User: Which surface of its target does this nanobody cover? The target is a RyR domain-containing protein from Lysinibacillus.

Target sequence: MNIELIAKICNNVTYEYCRSQCDFSEIIWDLVPDWQKETVINLVNFTLKNERTPEEMHEYWMAQMLEGGWVYGHIKDADLKTHPCIKQYEELQEYQRTKYKLIKAVVNSLF

Starting nanobody: QVQLQESGGGLVQAGGSLRLSCAASRSISSFTAMNWYRQPPGMQRELVATIVRRGGINYADSVKGRFTISRDRARNTVYLQMNSLKPEDTGVYYCNALEIDLSEPSLYKYWGQGTQVTVSS

A model of the two together, with the target as the first chain:
Amino acid sequence: MNIELIAKICNNVTYEYCRSQCDFSEIIWDLVPDWQKETVINLVNFTLKNERTPEEMHEYWMAQMLEGGWVYGHIKDADLKTHPCIKQYEELQEYQRTKYKLIKAVVNSLF
Amino acid sequence: QVQLQESGGGLVQAGGSLRLSCAASRSISSFTAMNWYRQPPGMQRELVATIVRRGGINYADSVKGRFTISRDRARNTVYLQMNSLKPEDTGVYYCNALEIDLSEPSLYKYWGQGTQVTVSS
């Protein structure tokens, strides 16, 4: 299975889910910047490698953002490199935690 | 194998200051980020401050303006300067380091054993 295709599916599922929760900050895969596509691909690979919990998946995503110089900020801002989800898994809103459960379900269904 | 050793904790009166140190057994430039956490009595461990490899810094709202995270790469040490301490700052303070491996892939987390900070009124 093509990892990039799996990442696209994961991105677009979470895009639609976030919109259903009135969060319009996500971008459909074809418009996602290359650096952000790479982040999703790496998260999919991390999830495929071993059994990962949603919390571990969030920590891995967050570590990628930190590696890129991002820190917590109230608003996602690529110029300031701030992101509102750079915080502990338990501090995320429930719908934000659910995104990882959806990604895991997609990955597990395709393998 | 990575070891983190905290020091500098103790008993201090409200309004006082303490400086915590976290010495690492490996170059701190190799970590994605280093963090200070604290665990108040009977509560969950909470993030206090973060310094990322590339220089970004973040603080919990409860300590912003009072605490300062910094690092000394030559000494492989991260510091937490704690000013205007309050009784609610009481807890065990833990140093934490994160190391991402994109190729394996894995996320490695390293923890110190903690240092007690007690702030009396």
């Amino acid at each position: 299975m093509n990892i990039e295709l799996i990442a696209k599916i994961c991105n677009n599922v979470t895009y639609e889910y976030c919109r259903s929760q009135c969060d319009f900050s996500e971008i459909i895969w074809d418009l996602v910047p290359d650096w952000q596509k790479e982040t999703v691909i790496n998260l999919v690979n991390f999830t495929l490698k071993n059994e990962r919990t949603p919390e571990e998946m969030h920590e891995y995503w967050m570590a990628q953002m930190l590696e890129g110089g991002w820190v917590y900020g109230h608003i996602k801002d690529a110029d300031l490199k701030t992101h509102p989800c750079i915080k502990q898994y338990e501090e995320l809103q429930e719908y934000q935690r659910t995104k990882y459960k959806l990604i895991k379900a997609v990955v597990n269904s395709l393998f | 194998q990575v070891q983190l050793q905290e020091s500098g904790g103790g008993l201090v009166q409200a309004g006082g200051s303490l400086r915590l140190s976290c010495a690492a057994s490996r170059s701190i430039s190799s970590f994605t980020a280093m963090n200070w956490y604290r665990q108040p009595p009977g509560m969950q461990r909470e993030l206090v401050a973060t310094i990322v490899r590339r220089g970004g810094i973040n603080y919990a709202d409860s300590v912003k303006g009072r605490f300062t995270i910094s690092r000394d790469r030559a000494r492989n040490t991260v510091y937490l300067q704690m000013n205007s301490l309050k009784p609610e700052d009481t807890g065990v303070y833990y140093c934490n380091a994160l190391e991402i491996d994109l190729s394996e892939p894995s996320l490695y987390k390293y923890w110190g054993q903690g240092t007690q900070v007690t702030v009396s009124s």

Reply: It covers a mostly helical patch and neighbouring loops. With each chain numbered sequentially, the binder's CDR3 lies across the target's Tyr60, Ala63, Gln64 and Glu67, reaching Phe46, Lys49 and Glu59. CDR1 and CDR2 meet the target around Leu66, Glu67 and Gly69. Every structure and outcome here is computed, and none rests on a binding measurement. Each candidate is compared with the incumbent, the best design so far.

User: What happens with G56Y in CDR2 and L107Y in CDR3?

Reply: Predicted affinity decreases sharply. Tyr56 rests on the target's Leu66 and Val71, where glycine only grazed Val71. Tyr107 reaches target Phe46 and Glu56 and hydrogen-bonds to Glu59, but gives up leucine's packing on Tyr60 and Ala63. The added bulk may disturb the fit, though neither edit is isolated.

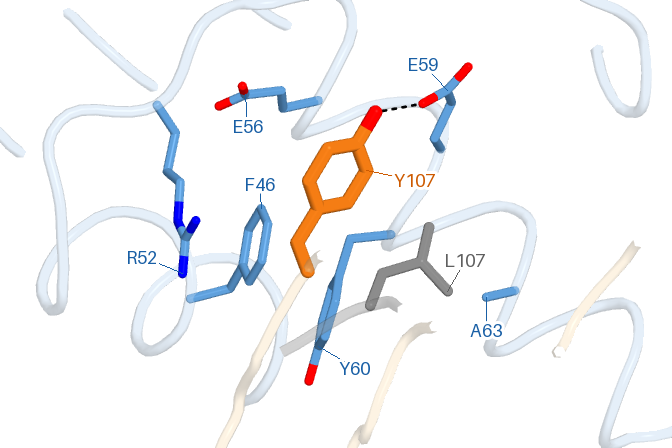
L107Y near target Phe46, Glu59, Tyr60 and Ala63, with the old side chain gray, the new one orange and target residues blue. Here and below, any dashes link polar atoms that lie close in one sampled model; the discussion ignores those that don't recur across predictions.

User: And R54N in CDR2 with I100V in CDR3?

Reply: Predicted affinity is essentially unchanged, so the starting design stays. Asn54 removes a positive charge near the target's Lys81 but loses arginine's packing on Gly68 and Gly69. The shorter Val100 keeps target Tyr60, Ala63 and Glu67 while losing Gln64. Relieved repulsion might offset the lost packing.

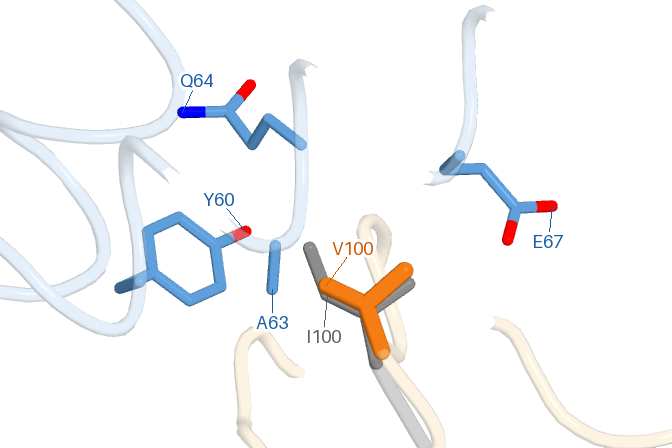
I100V beside target Tyr60, Ala63, Gln64 and Glu67.

User: What about R54T with I100L?

Reply: This pair is expected to enhance affinity, and it becomes the incumbent. Thr54 also removes the charge near the target's Lys81, only brushing Glu67 and Gly69. Leu100 keeps isoleucine's partners, target Tyr60, Ala63, Gln64 and Glu67, and the binder's Leu102 gains packing on target Asn42. Less repulsion with a better-fitting shape is plausible, but the credit cannot be divided.

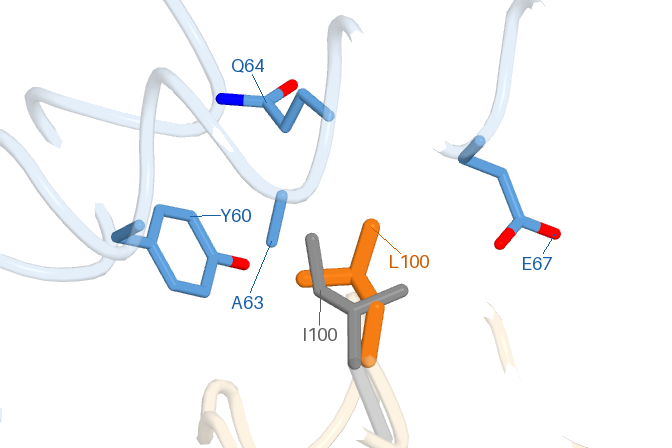
I100L beside target Tyr60, Ala63, Gln64 and Glu67.

User: How do L98R and S106T, both in CDR3, fare?

Reply: Predicted affinity decreases steeply, and no reliable binding arrangement emerges. The binder's Leu98 only skims target Leu66, and its Ser106 skims Phe46 and Tyr60. Such light contacts do not explain the result, though either edit might upset the loop's shape.

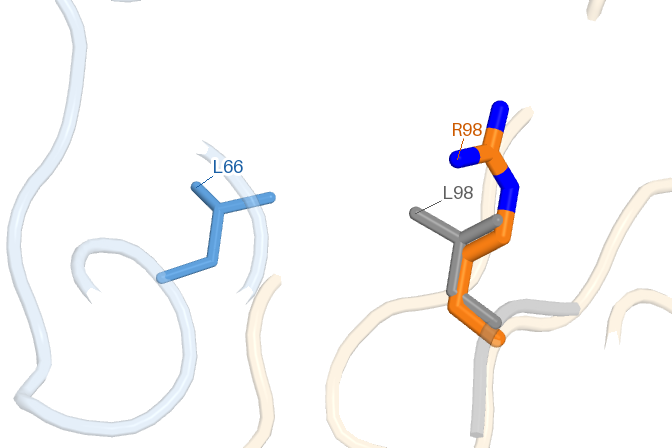
L98R near target Leu66, with the variant laid onto the earlier design's pose.

User: Suppose the edits are T54Q and L100F.

Reply: They are expected to reduce affinity greatly, leaving the binder's placement uncertain. Glutamine lengthens a side chain that hardly meets the target, while phenylalanine puts a rigid ring where Leu100 fits against target Tyr60, Ala63, Gln64 and Glu67. Crowding there is one possibility.

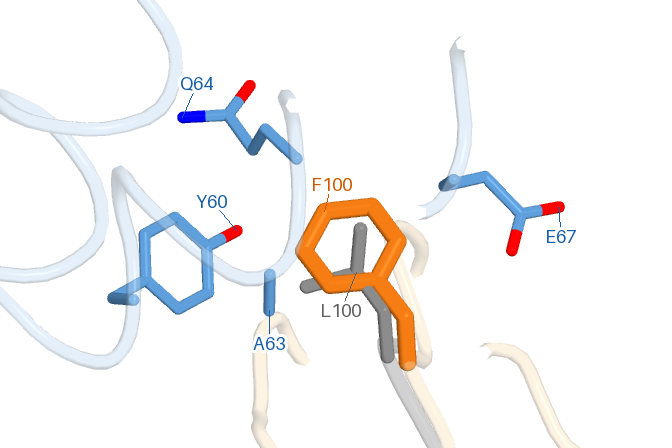
L100F with target Tyr60, Ala63, Gln64 and Glu67.

User: What do L102Q and L107W do in CDR3?

Reply: A large decrease in affinity is predicted. Gln102 trades leucine's packing on the target's Asn42, Tyr60 and Gln64 for a hydrogen bond to Gln64. Trp107 picks up target Phe46 and Tyr60 but leaves Ala63, and the binder shifts. The new polar bond apparently cannot compensate for the altered packing.

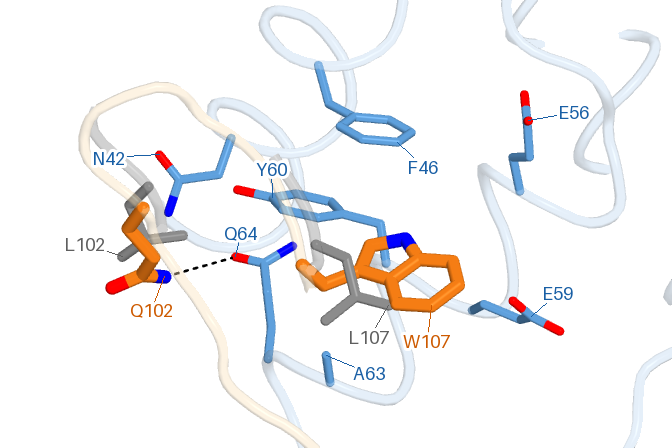
L107W and L102Q among target Asn42, Phe46, Glu59, Tyr60, Ala63 and Gln64.

User: And L100E together with L102M?

Reply: Predicted affinity decreases markedly, with no dependable model of the complex. Both leucines normally lie against the target's Tyr60 and Gln64. Glutamate would bring a negative charge onto that packing surface, close to target Glu67, which seems unfavorable, although the flexible methionine may contribute too.

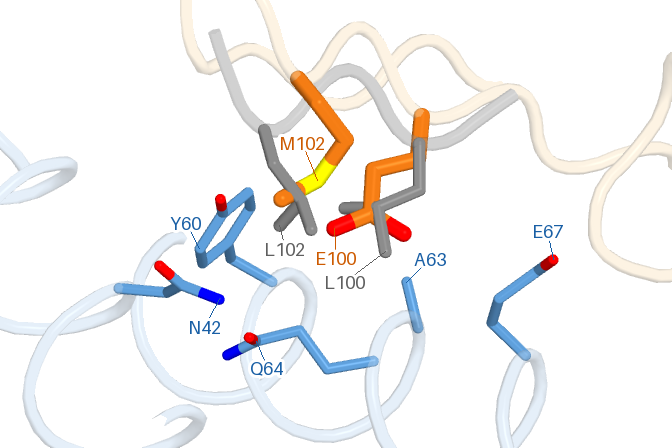
L100E and L102M near target Asn42, Tyr60, Gln64 and Glu67.

User: What if those positions take L100F and L102W?

Reply: The two rings are expected to reduce affinity substantially. Phe100 retains only the target's Tyr60 and Ala63, while Trp102 leaves Asn42 and occupies the patch Leu100 covered. The binder moves, pulling its Val52 off target Leu66 and its Pro105 off Asn45 and Lys49. The rings seem too large to fit together in the original arrangement.

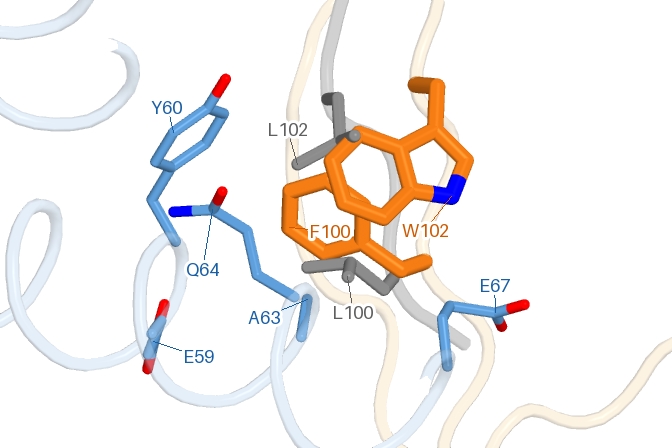
L102W and L100F near target Tyr60, Ala63, Gln64 and Glu67, with the old binder laid onto the new pose.

User: How does P105V in CDR3 compare?

Reply: Predicted affinity holds about level, and the incumbent stays. Valine keeps proline's packing on the target's Asn45, Phe46 and Lys49, but loses Tyr60 and the backbone hydrogen bond to Arg52. Another compact nonpolar side chain appears sufficient here, and that bond looks dispensable.

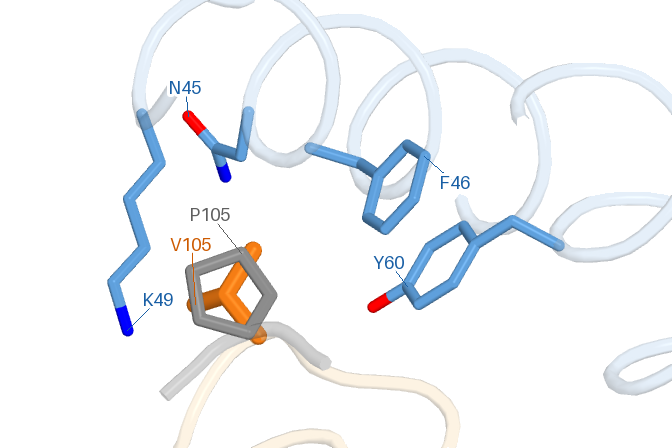
P105V beside target Asn45, Phe46, Lys49 and Tyr60.

User: What comes of V52L in CDR2 with L100M?

Reply: Affinity is predicted to decrease considerably. Leu52 adds the target's Gly69 to valine's contact with Leu66, and Met100 keeps all of leucine's partners. The binder's Leu102 does lose target Gln64, but the contacts explain little of so large a change.

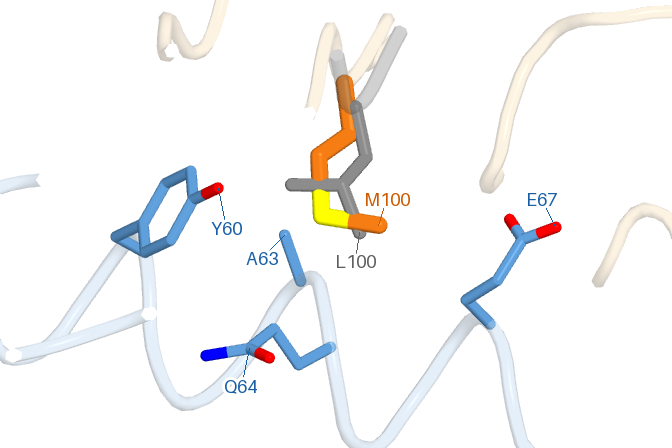
L100M against target Tyr60, Ala63, Gln64 and Glu67.

User: And V52S with L107F?

Reply: This candidate is expected to reduce affinity strongly. The small, polar Ser52 scarcely reaches the target's Leu66, which valine covered. Phe107 gains target Phe46 and Tyr60 but loses Ala63, as the other rings at this position did. Either loss of nonpolar packing could matter.

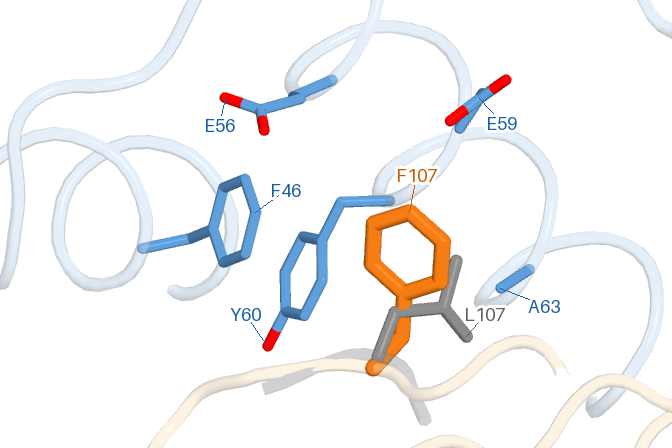
L107F near target Phe46, Glu59, Tyr60 and Ala63.

User: What does T54V do alone?

Reply: Predicted affinity decreases. Valine has nearly threonine's shape and still just brushes the target's Glu67 and Gly69, now also Leu66. It replaces a hydroxyl with a methyl without gaining firm packing, so this spot may prefer a polar group, perhaps because it stays exposed to water.

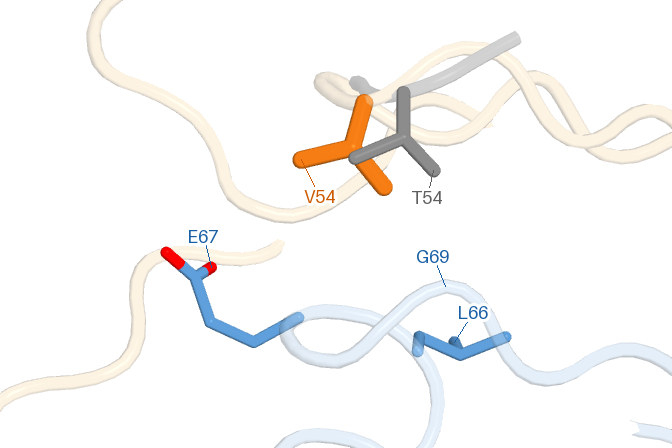
T54V near target Leu66, Glu67 and Gly69.

User: And L100V alone?

Reply: Predicted affinity decreases heavily. Valine falls short of the target's Gln64, and other CDR3 contacts go too: the binder's Leu102 leaves target Asn42, and its Leu107 leaves Ala63. Leucine's reach seems to help seat the whole loop. The earlier, neutral valine candidate was compared with isoleucine and also carried R54N.

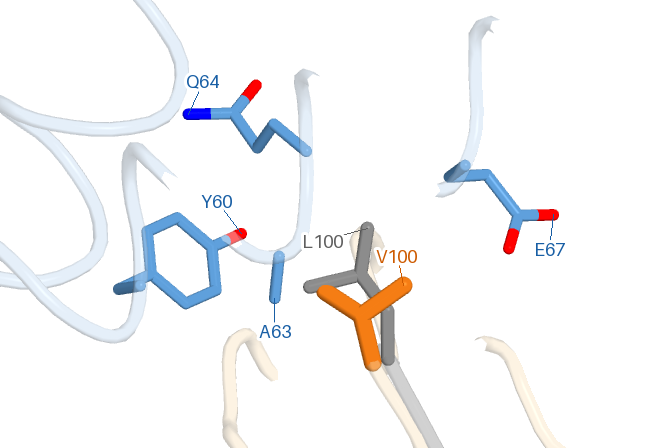
L100V facing target Tyr60, Ala63, Gln64 and Glu67.

User: What is the effect of L107M?

Reply: It is expected to reduce affinity by a wide margin. Methionine keeps leucine's contacts with the target's Glu59 and Ala63 and adds Tyr60, so lost contacts are not the explanation. Leucine's branched, less flexible shape may simply suit this site better.

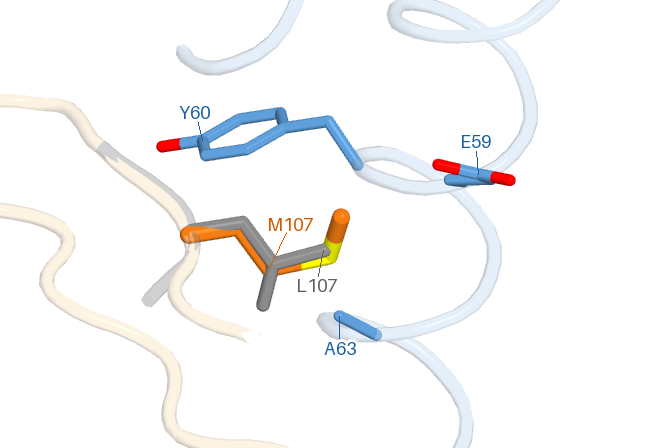
L107M beside target Glu59, Tyr60 and Ala63.

User: What about T32R in CDR1?

Reply: Predicted affinity decreases drastically, and the binder has no trustworthy placement. Thr32 sits against the target's Leu66 and Glu67 and hydrogen-bonds to Glu67. Arginine could in principle pair with that glutamate, but it is probably too long for threonine's place.

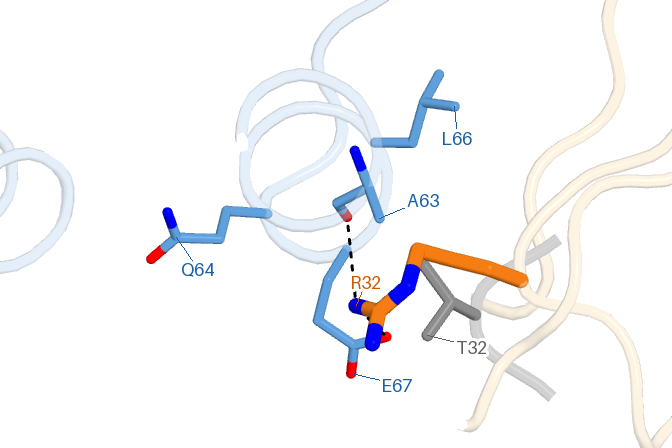
T32R near target Ala63, Gln64, Leu66 and Glu67.

User: How do N58I in CDR2 and L100S fare?

Reply: A major decrease in affinity is expected, again without a convincing complex. The binder's Asn58 only grazes target Tyr72, whereas serine would strip most of the side chain covering Tyr60, Ala63, Gln64 and Glu67. Given the L100V result, serine is the likelier cause, though it is not isolated.

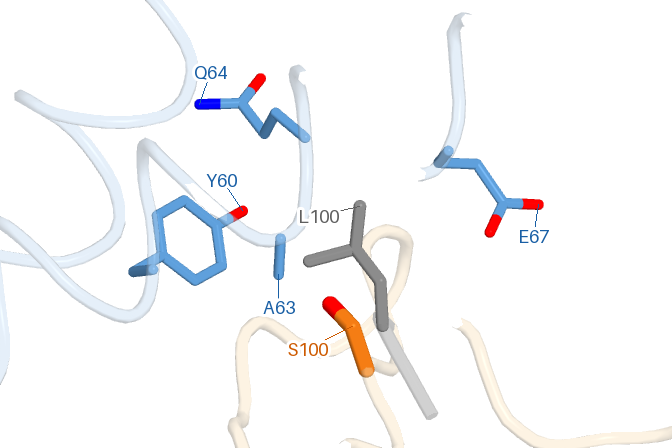
L100S opposite target Tyr60, Ala63, Gln64 and Glu67.

User: And R53N in CDR2 with S106G?

Reply: These edits are expected to reduce affinity. Asn53 loses arginine's salt bridge to the target's Glu67 and finds no lasting replacement. Gly106 skims target Phe46 and Tyr60 as serine did, and the binder's Asp101 gains a backbone hydrogen bond to Tyr60. The missing charge pair is a likely cost, although glycine may also loosen the loop.

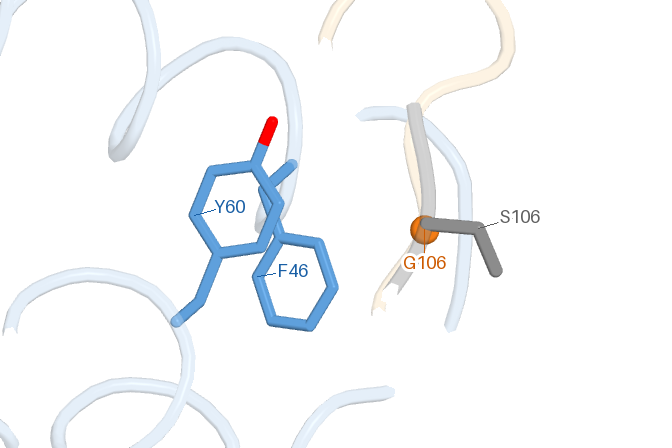
S106G near target Phe46 and Tyr60.

User: What follows from E104V in CDR3?

Reply: Predicted affinity shows no real change, so the edit is not kept. Glu104 makes a backbone hydrogen bond to the target's Lys49, while valine has no stable contact, and the binder's Pro105 slips off target Asn45. These contacts apparently contribute little.

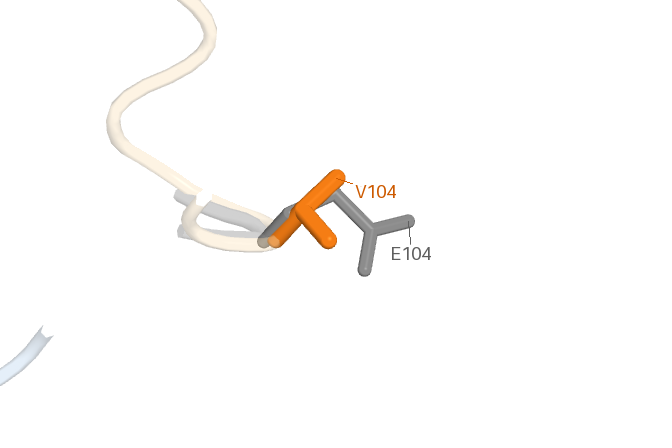
E104V, with no target residue close enough to be drawn.

User: What happens with G56N in CDR2?

Reply: Predicted affinity increases, making this candidate the incumbent. Glycine only grazed the target's Val71, whereas asparagine hydrogen-bonds to the backbone of Gly69, and the binder's Val52 now packs on Gly69 too. A short amide seems well suited to the backbone available in this target loop.

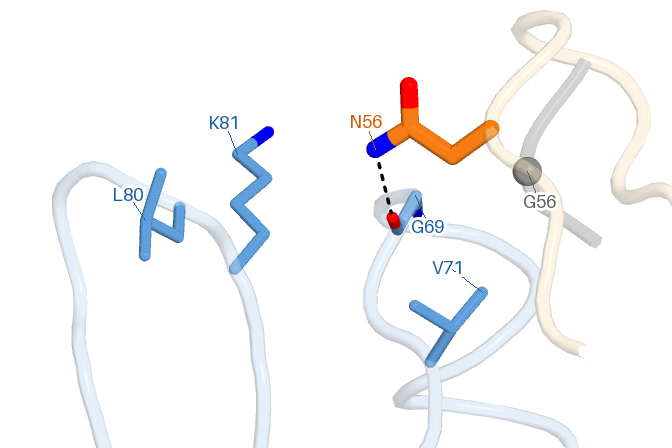
G56N near target Gly69, Val71, Leu80 and Lys81.

User: Which design comes out best overall?

Reply: The one carrying R54T, G56N and I100L. Its predicted affinity is far above the start's, and its interface is modelled with confidence.

Final nanobody: QVQLQESGGGLVQAGGSLRLSCAASRSISSFTAMNWYRQPPGMQRELVATIVRTGNINYADSVKGRFTISRDRARNTVYLQMNSLKPEDTGVYYCNALELDLSEPSLYKYWGQGTQVTVSS

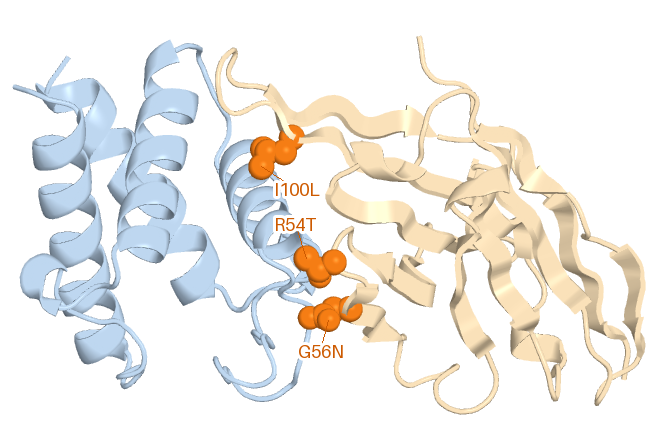
The whole final complex, with the target pale blue, the binder pale orange and side chains that differ from the start as orange spheres.

User: So what does this target want from a binder?

Reply: The predictions favor leucines at binder positions 100, 102 and 107 along the target's helical face. Leu100 covers Tyr60, Ala63, Gln64 and Glu67, Leu102 reaches Asn42 and Gln64, and Leu107 meets Glu59 and Ala63. Substitutions at 100 and 107 are costly even alone, while the evidence for 102 comes from paired edits.

Around the target's Leu66 and Glu67, they favor the binder's compact Thr32 and Val52 and the salt bridge from Arg53. Binder Lys109 pairs with target Glu59, though no candidate tests it. Along the target's loop, small, neutral polar side chains suit the binder: Thr54 and Asn56 at Gly69, and Asn58, which in the final model packs on Val71 and Tyr72 and hydrogen-bonds to the Tyr72 backbone. Binder positions 104 and 105 tolerate valine.

The predictions argue against aromatic rings or methionine in place of those leucines, a shorter or charged residue at 100, and a long one at 32, and perhaps against positive charge near the target's Lys81. They favor a close fit over added bulk.